A protein surface that mixes exposed nonpolar side chains with charged ones poses a double problem: a binder must cover the former without stripping water from the latter and leaving them unpaired. The site examined here, on a DUF1858 domain-containing protein from Bacillota, was of this kind, a largely helical face with phenylalanines and alanines set among glutamates and lysines. The binder was a nanobody (VHH) of 125 residues. All structures and binding effects described here were predicted by computation, and none was measured.

Target sequence: MTVTKQSVIGDVLDYNVDTAEFFFAIGMHCLGCPASRGETIEEACAVHGTDADELVAKINEFLAAKAAGKN

Starting design: QVQLVETGGGLVQAGGSLRLSCAASGRTFSLLSMAWFRQAPGTEREFVALISLGGRTNYADSVKGRFVISRDNDKNMAYLQMNSLKSEDTAIYYCGAADYIYNIYSVTESDIDYWGQGTQVTVSS

In silico complex, binder last:
Amino acid sequence: MTVTKQSVIGDVLDYNVDTAEFFFAIGMHCLGCPASRGETIEEACAVHGTDADELVAKINEFLAAKAAGKN
Amino acid sequence: QVQLVETGGGLVQAGGSLRLSCAASGRTFSLLSMAWFRQAPGTEREFVALISLGGRTNYADSVKGRFVISRDNDKNMAYLQMNSLKSEDTAIYYCGAADYIYNIYSVTESDIDYWGQGTQVTVSS
């Protein structure tokens, strides 16, 4: 999976639950609730004052490392 | 590029307390995992504590219950509160940062992407 600013947080979490670390890092408190799961990365970053491009880049770097077998 | 600067080291009596601080710059701090390592003369650098970007923590068994790692994302600071200090805690303490820690229960120095210069902690009896 390659994540974009338009990716829905629930879909990202369902693809790889360890991505939760990034959403907690920007200040999200509840990732399992319908409101959080239905937000795009861009929407969540706007609410929390975070650079969405930076977060997307970090998530994609993490997912690429996992695909290469990093544990 | 991340720059890390440790402060708060010094001389302290056994049983005492000390708080180390690590100031970070150069990248978004909230998106870094932060760690403390230490090195006594003639030994390898050893893991002390980790706080992940998502707020999870882990400690070396030798410090668990005595040391507390924390972070302040508004100030770009990580802290190590060291209580009940022993002479065995005498070492140079290094702040480290990583873009991501893949196993918080097995952290080694090769997991750390950025290092500070270190601060000396000396515990006298």
């Amino acid at each position: 999976m390659t994540v974009t600013k338009q990716s829905v947080i629930g879909d990202v979490l369902d693809y790889n639950v360890d991505t939760a670390e990034f959403f907690f890092a920007i200040g999200m408190h509840c990732l399992g609730c319908p409101a959080s799961r239905g937000e795009t990365i861009e929407e969540a970053c706007a609410v929390h004052g975070t650079d969405a491009d930076e977060l997307v880049a970090k998530i994609n770097e993490f997912l690429a490392a996992k695909a290469a077998g990093k544990n | 590029q991340v720059q890390l600067v440790e402060t708060g080291g010094g001389l302290v009596q056994a049983g005492g307390s000390l708080r180390l601080s690590c100031a970070a710059s150069g990248r978004t701090f909230s998106l870094l995992s932060m760690a403390w390592f230490r090195q006594a003369p003639g030994t390898e650098r050893e893991f002390v504590a980790l706080i992940s970007l998502g707020g999870r923590t882990n400690y070396a068994d030798s410090v668990k219950g005595r040391f507390v790692i924390s972070r302040d994302n508004d100030k770009n600071m990580a802290y190590l509160q060291m209580n009940s200090l022993k002479s065995e805690d005498t070492a140079i303490y290094y702040c480290g940062a990583a873009d991501y820690i893949y196993n918080i229960y097995s952290v080694t120095e090769s997991d750390i992407d950025y290092w500070g210069q270190g601060t000396q902690v000396t515990v006298s009896s």

Residues were numbered sequentially along each chain, rather than by an antibody convention. Each candidate carried one edit to the best design so far, within one of the nanobody's three binding loops, CDR1 to CDR3.

## Candidate 1: R27S

In CDR1 of the starting design, R27 held its positive charge close to that of target K58. R27S shifted predicted binding favorably and was carried forward. The serine only grazed target E54, and binder L31 lost its packing and backbone hydrogen bond with K58. The gain therefore probably came from relief of charge repulsion.

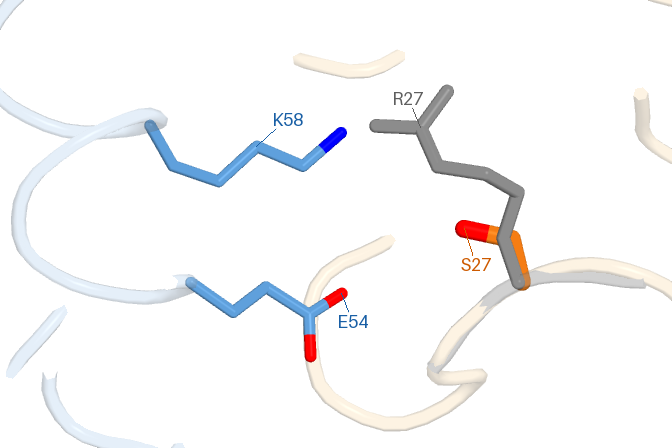
R27S beside target E54 and K58, with the old side chain in gray, the new one in orange and target residues in blue. In every panel, a dashed line is a polar contact in that particular model; the text goes by what most predictions agree on, which may be fewer bonds.

## Candidate 2: D99M

Binder D99, in CDR3, formed a salt bridge with target K58. With D99M, predicted affinity fell sharply relative to the best design so far, and aspartate was retained. No reliable bound structure emerged, so the cause was uncertain, although removing a negative charge near the lysine may have contributed.

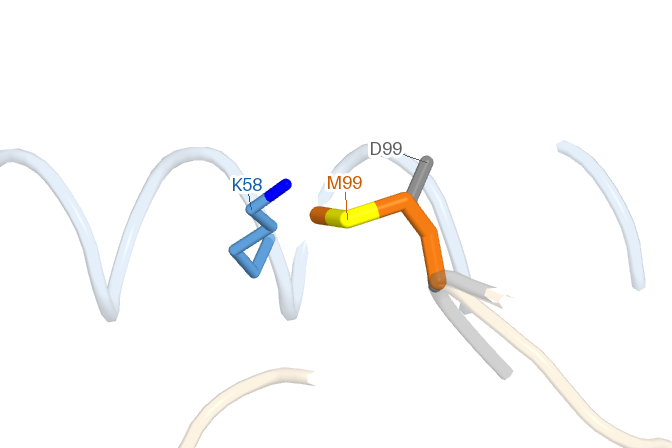
D99M overlaid on the earlier design's pose, with target K58.

## Candidate 3: L31R

The CDR1 residue L31 rested against target E54. Modelled binding after L31R was far worse than that of the best design so far, and the edit was dropped. The complex could not be modelled with confidence. Arginine can in principle pair with glutamate, but leucine's nonpolar packing apparently mattered more here.

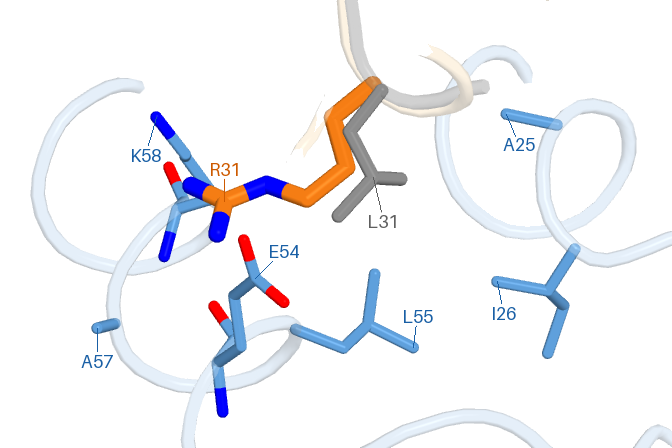
L31R superimposed on the earlier pose, among target A25, I26, E54, L55, A57 and K58.

## Candidate 4: Y102W

Y102, in CDR3, lay against target F62, A65, K70 and N71. The Y102W variant, built from the best design so far, was predicted to be neither appreciably stronger nor weaker, and tyrosine stayed. Tryptophan kept the same partners and added target K66, which suggested that either aromatic ring covered this patch adequately.

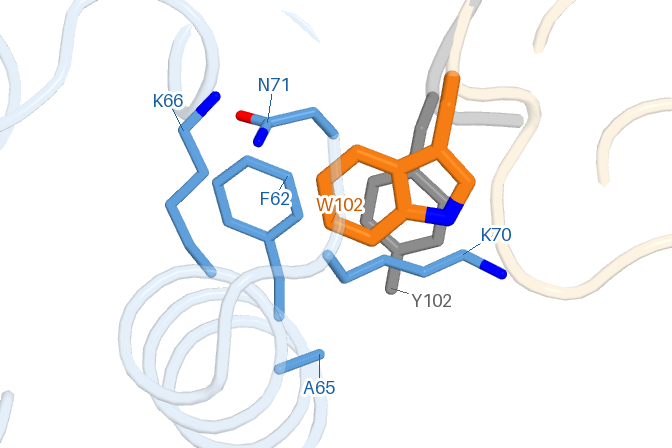
Y102W with target F62, A65, K66, K70 and N71.

## Candidate 5: S52Y

In CDR2, S52 made a hydrogen bond to target E21. The binder bearing S52Y was predicted to hold the target far less well than the best design so far, and was set aside. It had no dependable placement on the target. Tyrosine also carries a hydroxyl, but its ring probably moved that group too far out to preserve serine's short-range bond.

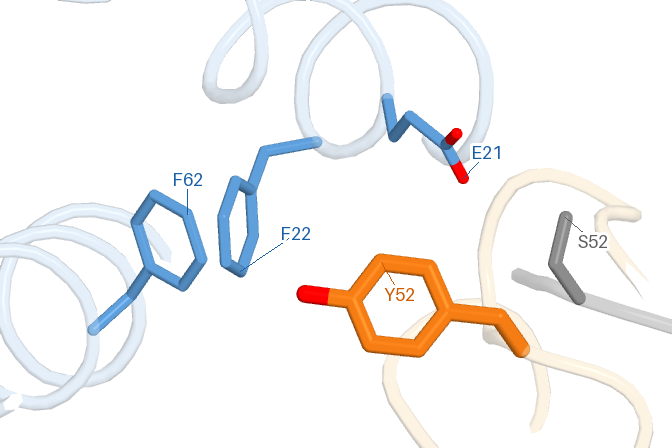
S52Y near target E21, F22 and F62.

## Candidate 6: S27D

The serine now at binder position 27 made only glancing contact with target E54. S27D, placed in the best design so far, shifted computed binding very unfavorably and was rejected. No trustworthy complex was obtained, but repulsion between the new carboxylate and E54 was a plausible cause. With target E54 and K58 both nearby, either charge at this position could meet a like one.

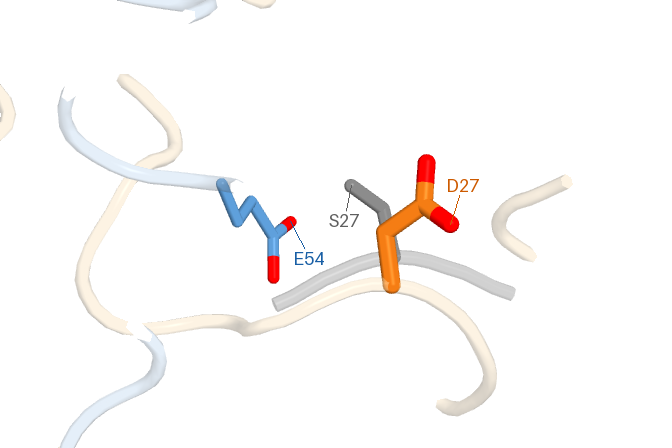
S27D next to target E54.

## Candidate 7: Y100S

Y100, in CDR3, packed against target E21, F22 and F62 and hydrogen-bonded to the backbone of target D18. With Y100S on the binder, predicted affinity decreased greatly, and the edit was not kept. The bound arrangement was left uncertain. Serine was presumably too small and polar to cover the two phenylalanines.

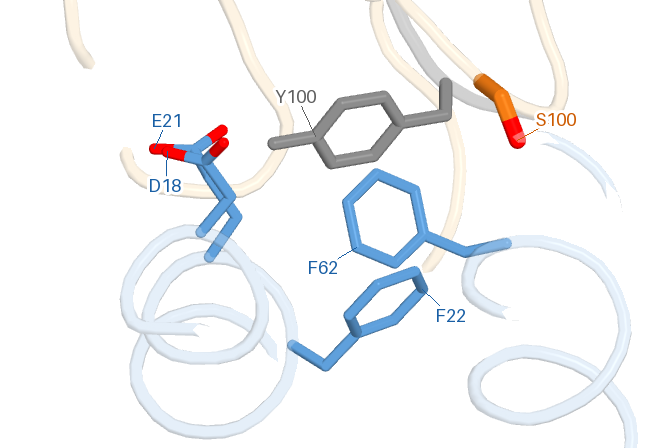
Y100S laid onto the earlier pose, with target D18, E21, F22 and F62.

## Candidate 8: S30K

S30, in CDR1, scarcely reached target A25. Predicted binding after S30K was better than that of the best design so far, and the edit joined R27S. The lysine formed hydrogen bonds to the backbone of target H48 and to target T50, against which it also packed. Its length probably let it reach polar partners that serine could not.

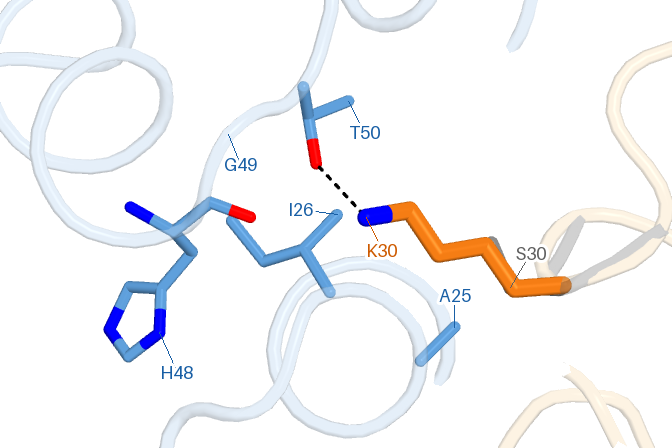
S30K with target A25, I26, H48, G49 and T50.

## Candidate 9: L53Y

The CDR2 residue L53 sat against target E21, F22 and A25. The L53Y variant, built from the R27S+S30K design, was predicted to be much the weaker binder and was discarded. No convincing binding mode was found. A rigid aromatic ring may have been too bulky for the space that leucine had occupied against the helix.

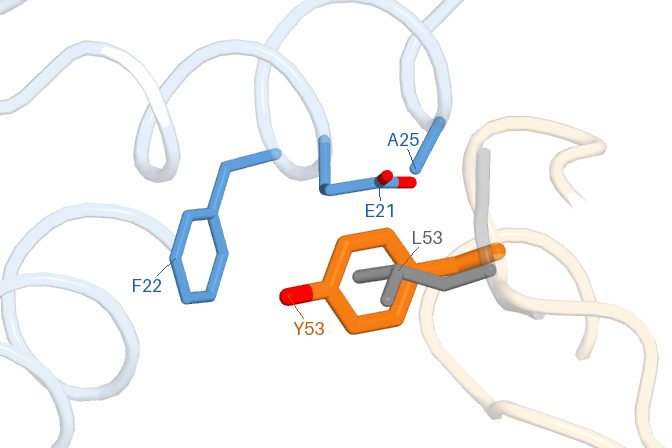
L53Y beside target E21, F22 and A25.

## Candidate 10: G54A

Binder G54, also in CDR2, hydrogen-bonded to target E21 through its backbone. The binder bearing G54A was expected to engage the target far worse than the best design so far, so glycine remained. Alanine touched E21 without making that bond, and a salt bridge gained between binder R56 and E21 did not compensate. Even a methyl group seemed enough to disturb the backbone's approach.

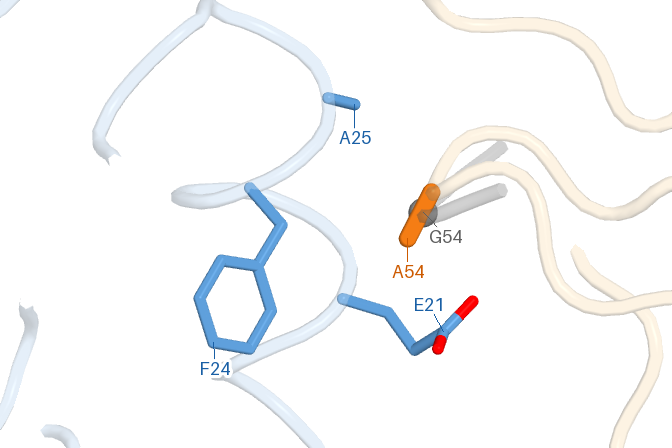
G54A with target E21, F24 and A25.

## Candidate 11: R56N

R56 of CDR2, salt-bridged to target E21 at the start, only brushed it in the best design so far. R56N shifted predicted binding unfavorably and was not adopted. Asparagine made a hydrogen bond to E21, so the contacts alone did not explain the loss. Arginine may have supplied a longer-range attraction that a neutral amide could not.

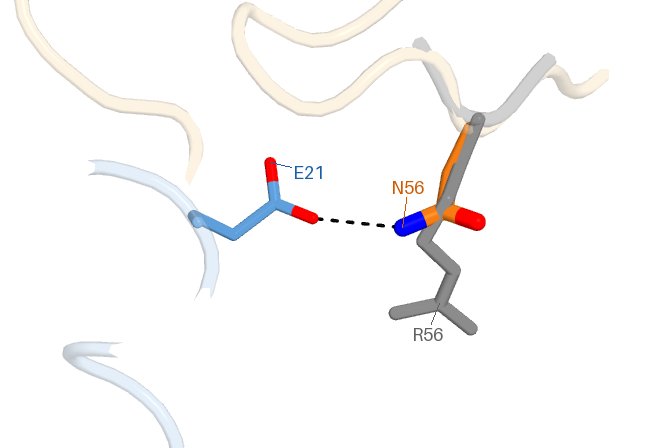
R56N near target E21.

## Candidate 12: L53I

L53I exchanged the binder leucine lying against target E21, F22 and A25 for its isomer. Computed affinity dropped steeply relative to the best design so far, which stood unchanged. Isoleucine met the same residues, but binder Y100 lost its hydrogen bond to the backbone of target D18. Branching at the β-carbon, next to the main chain, may have altered how the loops seated.

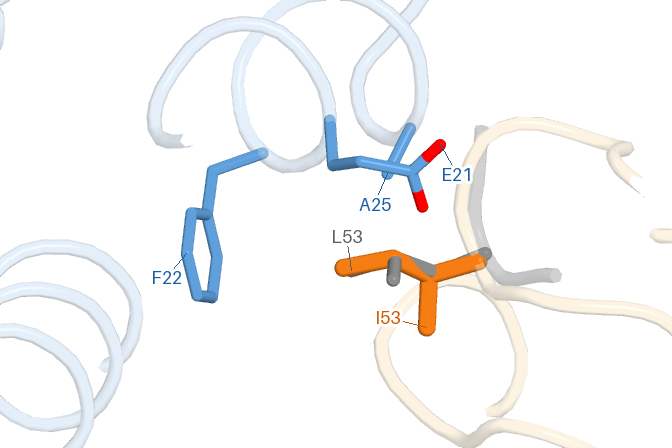
L53I alongside target E21, F22 and A25.

## Candidate 13: S27Y

At this stage binder S27 was in marginal contact with target K58. Modelled binding after S27Y was far poorer than that of the best design so far, and serine was kept. The variant's contacts could not be assigned reliably. Taken with the arginine and aspartate results, this suggested a preference for a small, neutral residue.

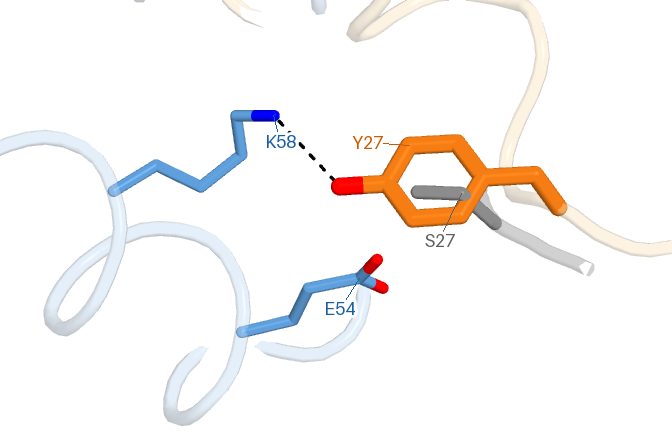
S27Y with target E54 and K58.

## Candidate 14: L53V

The L53V variant shortened the binder side chain that contacted target E21, F22 and A25. It was predicted to be a far weaker binder than the best design so far and was dropped. No credible complex resulted. Valine shares isoleucine's β-branch and has less reach, and both features may have counted against it.

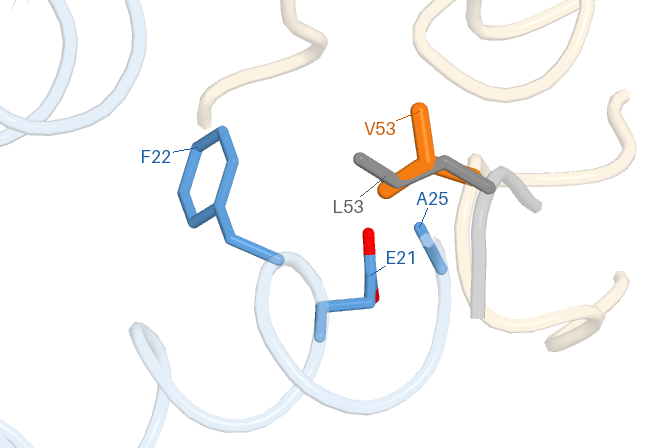
L53V near target E21, F22 and A25.

## Candidate 15: G54H

G54H placed an imidazole side chain where the binder's backbone hydrogen-bonded to target E21. This binder was predicted to adhere far less well than the best design so far, and glycine again stayed. Its position on the target was unresolved, but the result agreed with that for alanine: the loop probably needed either glycine's small size or its backbone freedom.

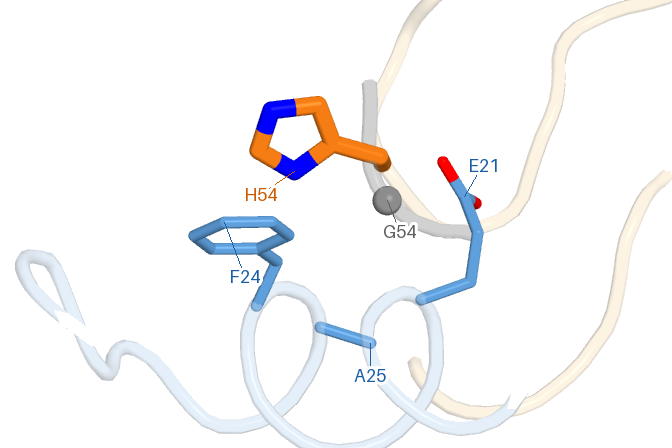
G54H beside target E21, F24 and A25.

## Candidate 16: L53M

L53M substituted methionine for the binder leucine packed against target E21, F22 and A25. Placed in the best design so far, it shifted predicted binding favorably and was carried forward. Methionine lay against F22 and A25 with no new partner, so the contacts did not account for the gain. Its flexible, unbranched chain may have followed the helix surface better than branched or aromatic ones.

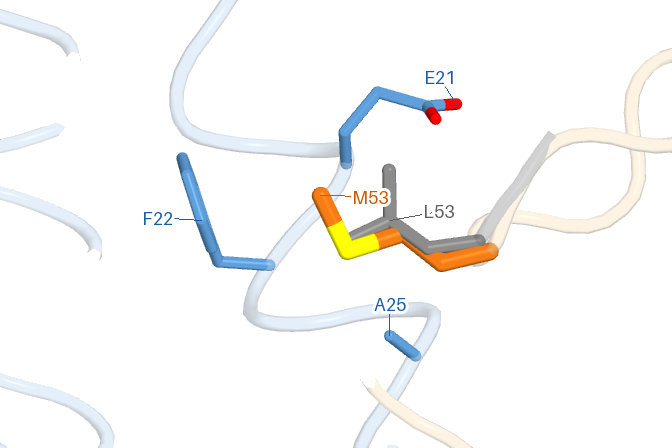
L53M with target E21, F22 and A25.

## Candidate 17: L31S

In the R27S+S30K+L53M design, binder L31 contacted target E54, L55 and K58. With L31S, expected affinity decreased greatly, and leucine was retained. The model gave no secure pose. Since both a long charged residue and a small polar one had fared badly, leucine's nonpolar bulk was the likely requirement.

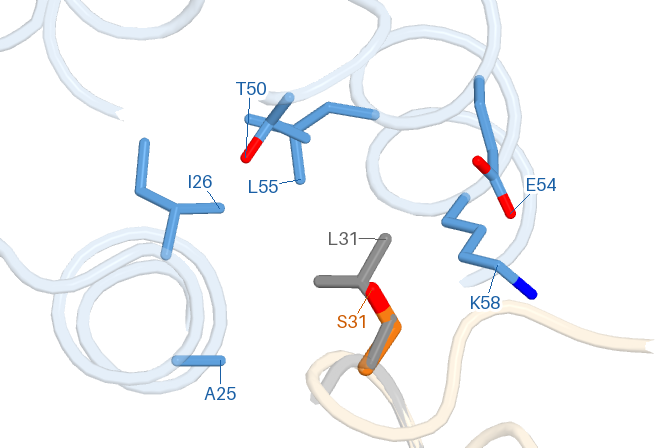
L31S overlaid on the earlier pose, among target A25, I26, T50, E54, L55 and K58.

## Candidate 18: Y100M

Binder Y100 still covered target E21, F22 and F62 and bonded to the backbone of target D18. Predicted binding after Y100M was better than that of the best design so far, and the edit was kept. Methionine packed against target F22, K58, E61 and F62. Binder D99 exchanged its salt bridge with K58 for a backbone hydrogen bond, while binder K30 and Y102 lost contact with target I26 and N71, respectively. Set against the serine result, this implied that nonpolar coverage of the phenylalanines mattered more than tyrosine's hydrogen bond.

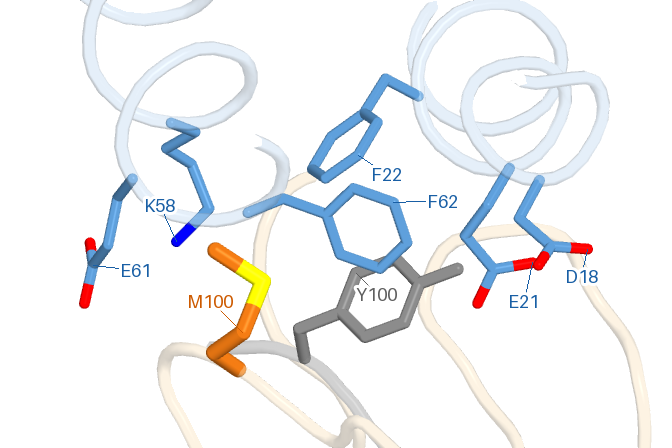
Y100M with target D18, E21, F22, K58, E61 and F62.

## Candidate 19: T28K

T28, in CDR1, hydrogen-bonded to target E54. The T28K variant, built from the best design so far, was predicted to be the weaker binder and was not kept. Lysine lay against E54 without forming a hydrogen bond or salt bridge. An opposite charge apparently could not replace a well-placed hydroxyl.

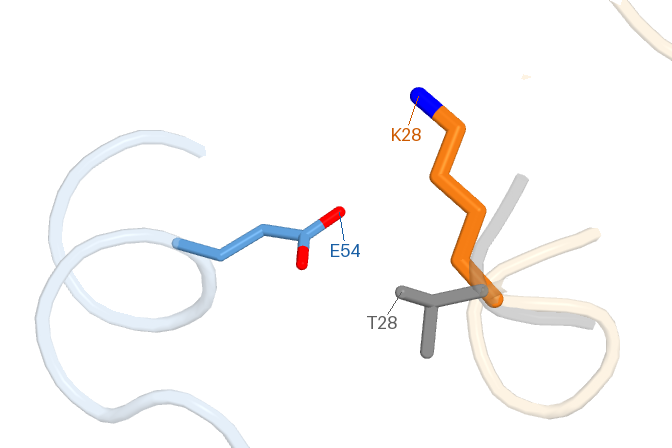
T28K next to target E54.

## The resulting design and the preferences of the site

The best design overall was R27S+S30K+L53M+Y100M. It was predicted to bind far better than the starting nanobody, and its interface was modelled with confidence.

Final design: QVQLVETGGGLVQAGGSLRLSCAASGSTFKLLSMAWFRQAPGTEREFVALISMGGRTNYADSVKGRFVISRDNDKNMAYLQMNSLKSEDTAIYYCGAADMIYNIYSVTESDIDYWGQGTQVTVSS

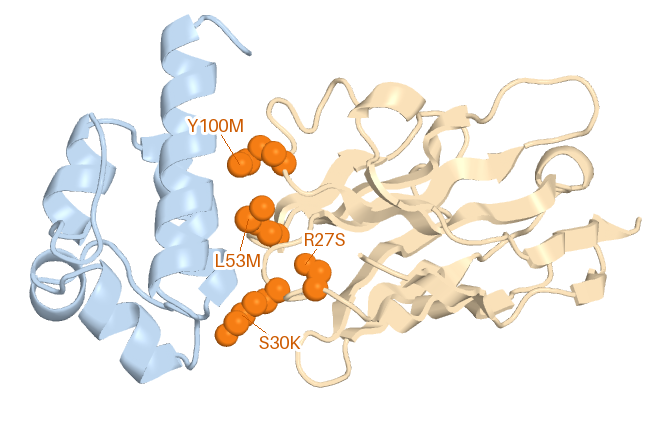
The whole final complex, with the target in pale blue, the binder in pale orange and the side chains that differ from the start as orange spheres.

The predictions favored a binder that covered the target's nonpolar patch with adaptable side chains. Methionine suited binder position 53, over target F22 and A25, and position 100, over target F22 and F62. Leucine at position 31 packed along target E54 and K58, and either tyrosine or tryptophan served at position 102, over target F62 and A65.

Around this patch, the predictions favored closely fitted polar contacts: binder S52 and the G54 backbone to target E21, binder T28 to target E54, and binder K30 to target H48 and T50. They also preferred a small, neutral residue at binder position 27, arginine over asparagine at 56 and aspartate over methionine at 99, although the final design made no salt bridge at either of the last two.

The binder changes to avoid, on this computed evidence, were charge or bulk at 27, lysine at 28, polar residues at 31, a large ring at 52, β-branched or aromatic residues at 53, a side chain at 54 and a small polar residue at 100.